# Designing a minibinder for a pentapeptide repeat protein

The target is a pentapeptide repeat-containing protein from Cyanophyceae.

Target sequence: MVWRITTDELLERYKAGERNFNGIELIRIVGEMGERDGVDGQITGLEGGDLRSINLRGANLEKVDLSGADLTGADLFGAYLDEAGLRETILRDANLFSANLSNADLTGADLTKANMCHVKAVGATFIGAKIGYLQRADLAHADFRDSNVNGEGLCRKFNVIWHTTMPDGTIKEGPYCVW

Starting binder sequence: MIEEIKEKIKKLEEFLRELDKDFAELLPRIKDARVDRKPFVESYEHKRKILVNGIEKLKKELEELQ

Every structure and every effect on binding described here is a computer prediction, not a measurement.

## 1. What do D22→N and D36→P do to the starting binder?

Together they are predicted to impair binding severely, so the starting design remains the baseline, the best design so far. Binder D22, in helix 1, lies against the target's H118 and forms a salt bridge with its R136, while D36, in the loop between the helices, only grazes target Y80. The mutant cannot be placed reliably on the target. Losing the charge that pairs with R136 is a plausible cause, but proline could also disturb the loop.

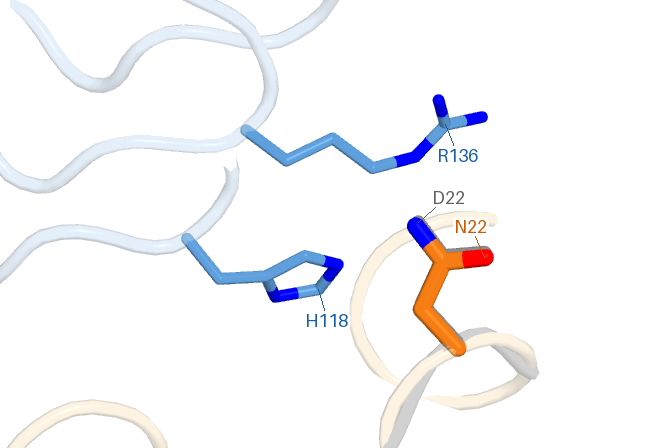
D22→N laid onto the baseline's pose near H118 and R136, with the old side chain gray, the new one orange and target residues blue. Dashes in these pictures mark polar contacts in a single prediction; the text follows the consensus of the predictions, so the two can differ.

## 2. How does I30→M in helix 1 fare?

Predicted binding is improved, and this mutant becomes the baseline. I30 has no lasting contact with the target, whereas M30 rests on target F77. The longer, flexible side chain probably reaches an aromatic surface that isoleucine cannot. Binder D22 also gains a hydrogen bond to target H118.

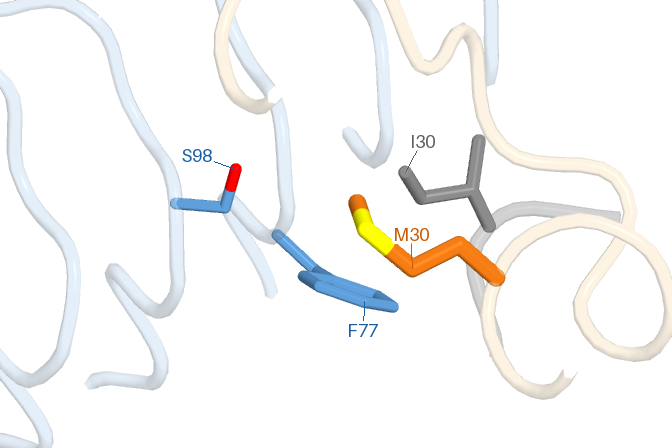
I30→M beside target F77 and S98.

## 3. What follows from K47→L in helix 2?

The substitution is predicted to be strongly deleterious and is dropped. Binder K47 donates a hydrogen bond to the backbone of target R136 and lies along D138 and V160. With leucine, no dependable binding mode emerges. Leucine could still offer V160 a nonpolar surface, but it has neither a hydrogen bond donor on its side chain nor a positive charge to complement D138.

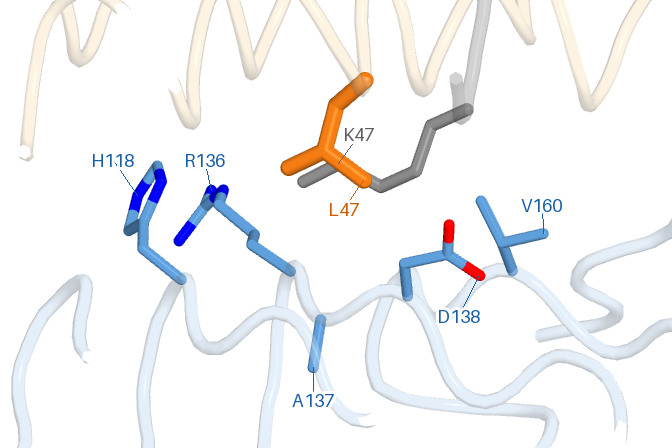
K47→L among target H118, R136, A137, D138 and V160.

## 4. What is the effect of F15→I with E42→K?

Predicted binding is sharply reduced, and neither substitution is kept. Binder F15, in helix 1, spreads its ring over target F158, N159, V160 and Y176. E42, in helix 2, sits at the edge of target K120. The mutant's position on the target is uncertain. Isoleucine may cover too little of the patch, the new lysine may repel K120, or both.

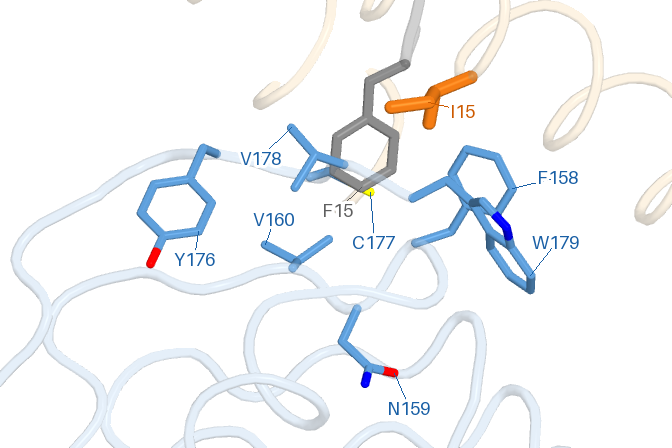
F15→I near target F158, N159, V160 and Y176.

## 5. What happens with M30→F?

Phenylalanine is predicted to boost binding and enters the baseline. Like methionine, it contacts target F77, but it also reaches S98. A broad, rigid ring probably fills this space better and suits its aromatic neighbor.

Elsewhere, binder V35 picks up target G78, and binder K57 forms a salt bridge with target E173. At the target's H118, D22 trades its hydrogen bond for simple packing, and binder F40 loses contact.

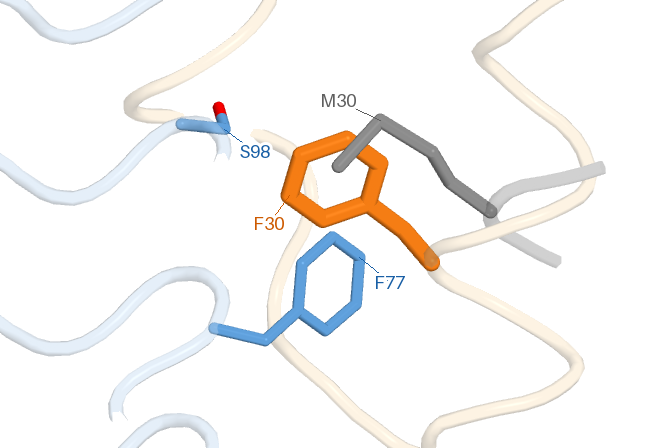
M30→F beside target F77 and S98.

## 6. How does D36→P behave on its own?

It is predicted to be neutral, so the baseline stands. D36 at this stage hydrogen bonds to target Y80, while proline only brushes Y80 and G58. Binder V35 loses G58, but D22 regains its hydrogen bond to target H118 and F40 settles against that residue again. These shifts may offset one another. The tolerance of proline also points to D22→N as the likelier problem in mutant 1.

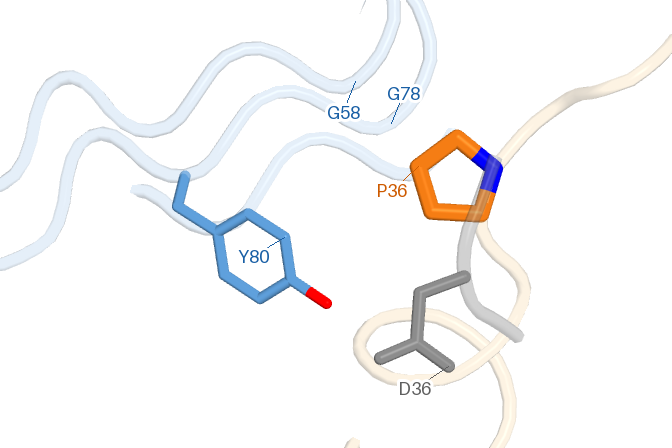
D36→P near target G58, G78 and Y80.

## 7. What does V35→E do in the loop?

It is predicted to diminish binding and is not retained. Binder V35 nestles against target R57, G58, F77 and G78. Glutamate keeps only a faint contact with G58 and forms no salt bridge with R57. Binder F30 also loses target S98, A33 loses F77, and the K57 salt bridge disappears. A charged group that favors water seems a poor replacement for a compact nonpolar one on this surface.

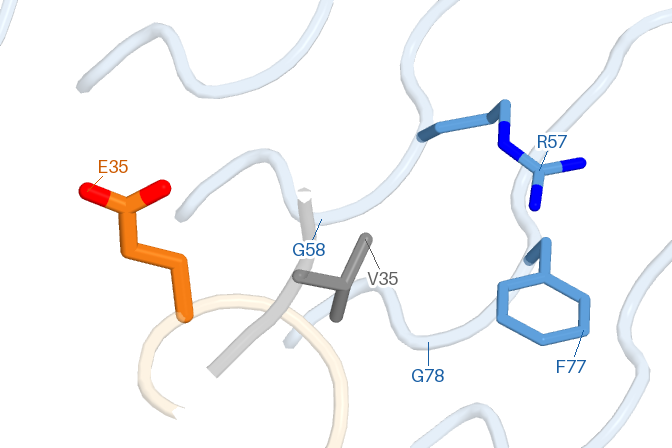
V35→E near target R57, G58, F77 and G78.

## 8. What comes of I50→T in helix 2?

Predicted binding is greatly reduced, leaving the baseline as it is. Binder I50 sits on a hydrophobic patch formed by target V160, W162 and P175. Threonine still touches V160 and W162 but no longer P175, and the V35 contact with target G58 and the K57 salt bridge are lost too. Although similarly branched, threonine is smaller and brings a hydroxyl into nonpolar surroundings, which likely explains the cost.

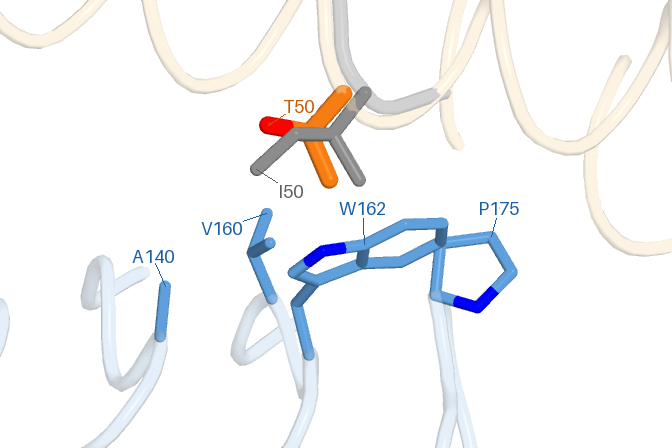
I50→T among target A140, V160, W162 and P175.

## 9. How do D22→N and P39→I fare together?

The pair is predicted to be highly deleterious and is set aside. In the baseline, binder P39 lies against target Y80 from the start of helix 2, and D22 pairs with target R136. No reliable complex is modelled for the mutant, so the fit of isoleucine cannot be judged. The result resembles that of mutant 1, which also removes the charge at position 22.

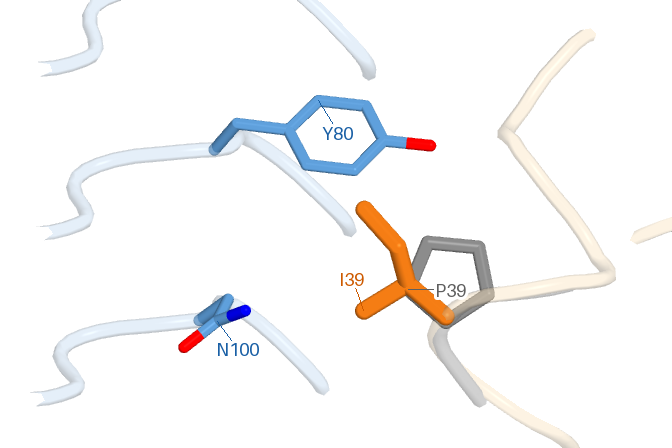
P39→I laid onto the baseline's pose, near target Y80 and N100.

## 10. What about D36→P with P39→I?

This combination is predicted to improve binding, and both substitutions join the baseline. P36 gives up the hydrogen bond to target Y80. I39 keeps the contact that P39 makes with Y80 and extends to target N100 and K120, while nearby binder E42 gains a salt bridge with K120. Binder L26 loses target F97, and the shifts at H118 and G58 seen in mutant 6 recur.

Because D36→P alone is neutral in the predictions, the gain probably comes from the wider reach of isoleucine, though it may depend on having P36 as well.

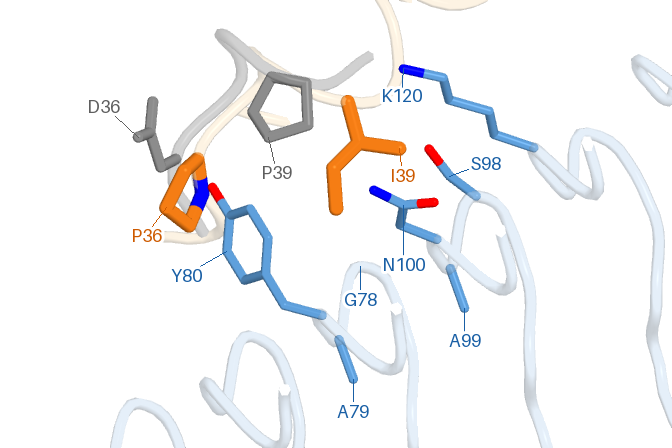
P39→I and D36→P near target G78, Y80, S98, N100 and K120.

## 11. What do V35→L and K47→Q do together?

They are predicted to diminish binding markedly, and the baseline is retained. Binder V35 contacts target F77 and G78, but the larger leucine finds no stable contact. Q47 stays against target D138 and V160 yet lacks the hydrogen bond to the R136 backbone. Each position loses something, so this mutant alone cannot apportion the effect.

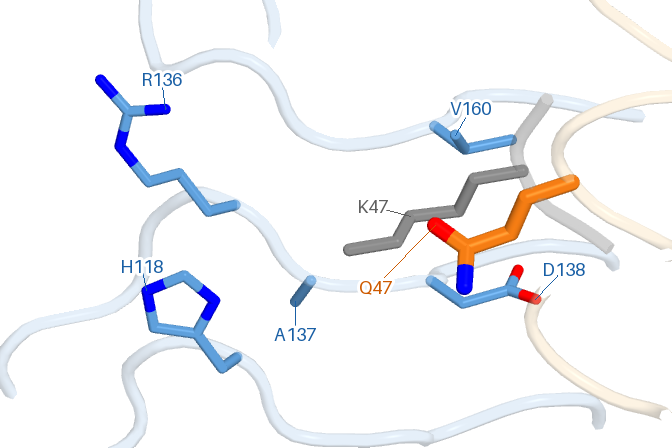
K47→Q among target H118, R136, A137, D138 and V160.

## 12. What does K47→Q do by itself?

Predicted binding is again much reduced, and lysine stays. Glutamine preserves the contacts with target D138 and V160 but misses the R136 backbone. This substitution is enough to account for mutant 11, leaving the cost of V35→L unknown. Since both leucine and glutamine fare badly here, the site appears to need lysine's length and charged tip, beyond packing or polarity alone.

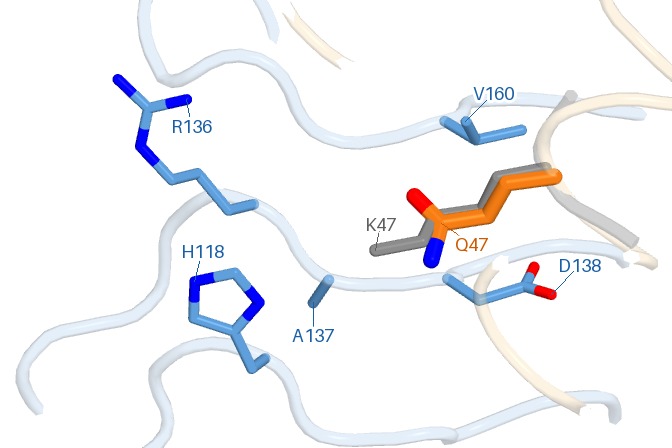
K47→Q alone, with target H118, R136, A137, D138 and V160.

## 13. How does helix 1 respond to D22→N and L26→V?

The mutant is predicted to impair binding heavily and is not carried forward. Binder N22 still hydrogen bonds to target H118 but loses both the packing and the salt bridge with R136. Position 26 moves from target H118, as leucine, to F97, as valine. The hydrogen bond seems unable to make up for the missing charge pair, although the smaller valine may contribute to the loss.

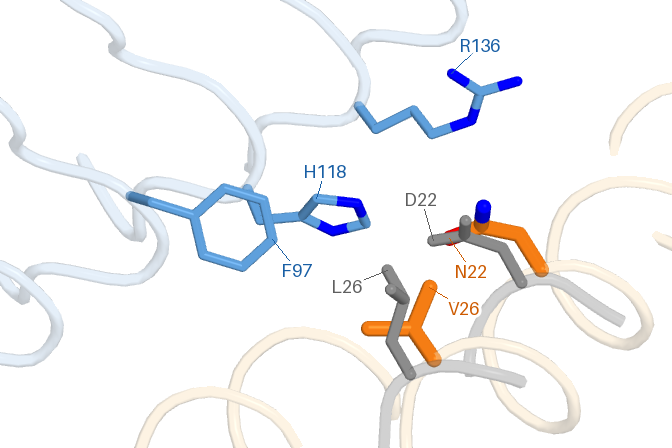
D22→N and L26→V near target F97, H118 and R136.

## 14. What results from D22→N with F30→M?

Predicted binding is drastically reduced, so neither is adopted. The baseline holds target H118 and R136 through D22, and F77 and S98 through F30, whereas the mutant has no well-defined placement. Mutant 5 suggests that returning to methionine costs something. However, M30 is compatible with a defined complex in mutant 2, so D22→N probably does most of the harm.

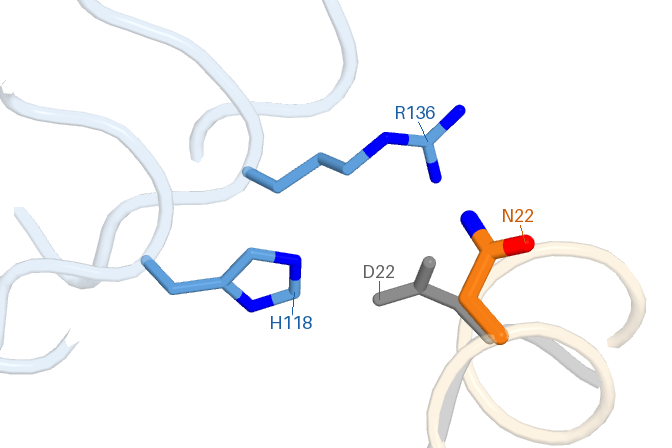
D22→N laid onto the baseline's pose, beside target H118 and R136.

## 15. What is the effect of D32→Q with G54→A?

Predicted binding is essentially unchanged, and the baseline keeps D32 and G54. Binder position 32, in helix 1, has no persistent target contact with either side chain. In helix 2, alanine's methyl group turns a glancing contact with target P175 into closer packing. Alanine also generally favors helices, but no net benefit appears, and the contacts do not show why.

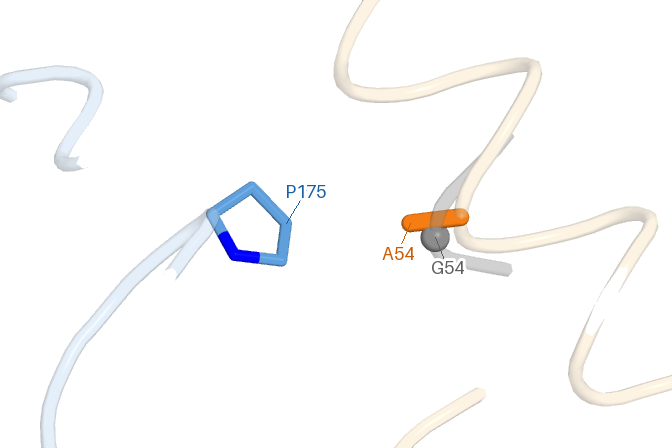
G54→A beside target P175.

## 16. How does R17→K combine with D22→N?

Together they are predicted to be strongly deleterious, and the baseline holds. Binder R17, in helix 1, does not engage the target consistently, and lysine preserves its charge. D22 bonds to both H118 and R136 of the target, and the mutant cannot be positioned with confidence. D22→N is never tested alone, but predicted binding falls steeply with every partner substitution, which strongly suggests that the negative charge matters.

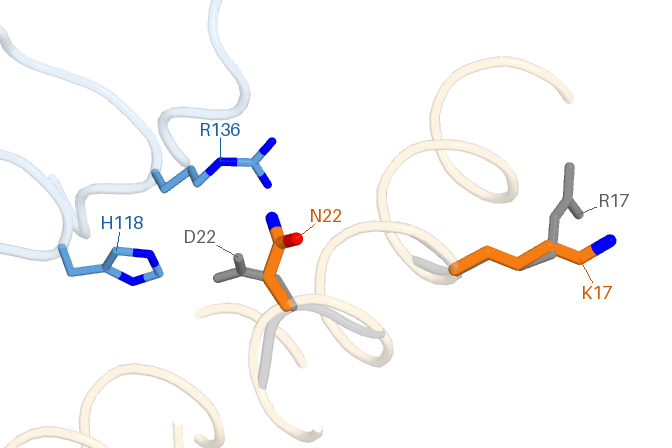
D22→N, from the mutant that also carries R17→K, laid onto the baseline's pose near target H118 and R136.

## What does this target want from a binder?

The best design is mutant 10, which carries I30→F, D36→P and P39→I relative to the start. Its interface is modelled with confidence, and its predicted binding is greatly improved over the starting design.

Final binder sequence: MIEEIKEKIKKLEEFLRELDKDFAELLPRFKDARVPRKIFVESYEHKRKILVNGIEKLKKELEELQ

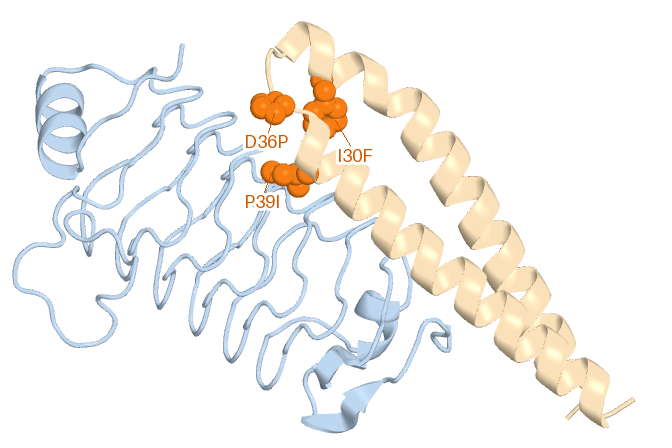
The final complex, with the target pale blue, the binder pale orange and the side chains that differ from the start as orange spheres.

The predictions favor a binder that grips the target's loops with precise polar contacts flanked by nonpolar packing. The polar anchors are an acidic side chain at binder position 22, facing target R136 and H118, and a lysine at 47, reaching the R136 backbone beside D138. Binder E18, E42 and H46 add bonds to target R136, K120 and D138, respectively, though none is tested alone.

For packing, the predictions favor an aromatic ring at binder position 30 against target F77 and S98, a compact valine at 35 against F77 and G78, and isoleucine at 50 on V160, W162 and P175. Isoleucine at 39, alongside P36, spans target Y80, N100 and K120. The ring of binder F15 over target F158, N159 and V160 also looks worth keeping, on less direct evidence.

Binder positions 32, 36 and 54 appear tolerant of the substitutions tried. The predictions argue against removing the charge at 22 or 47, placing an acid at 35, or putting a smaller polar side chain at 50.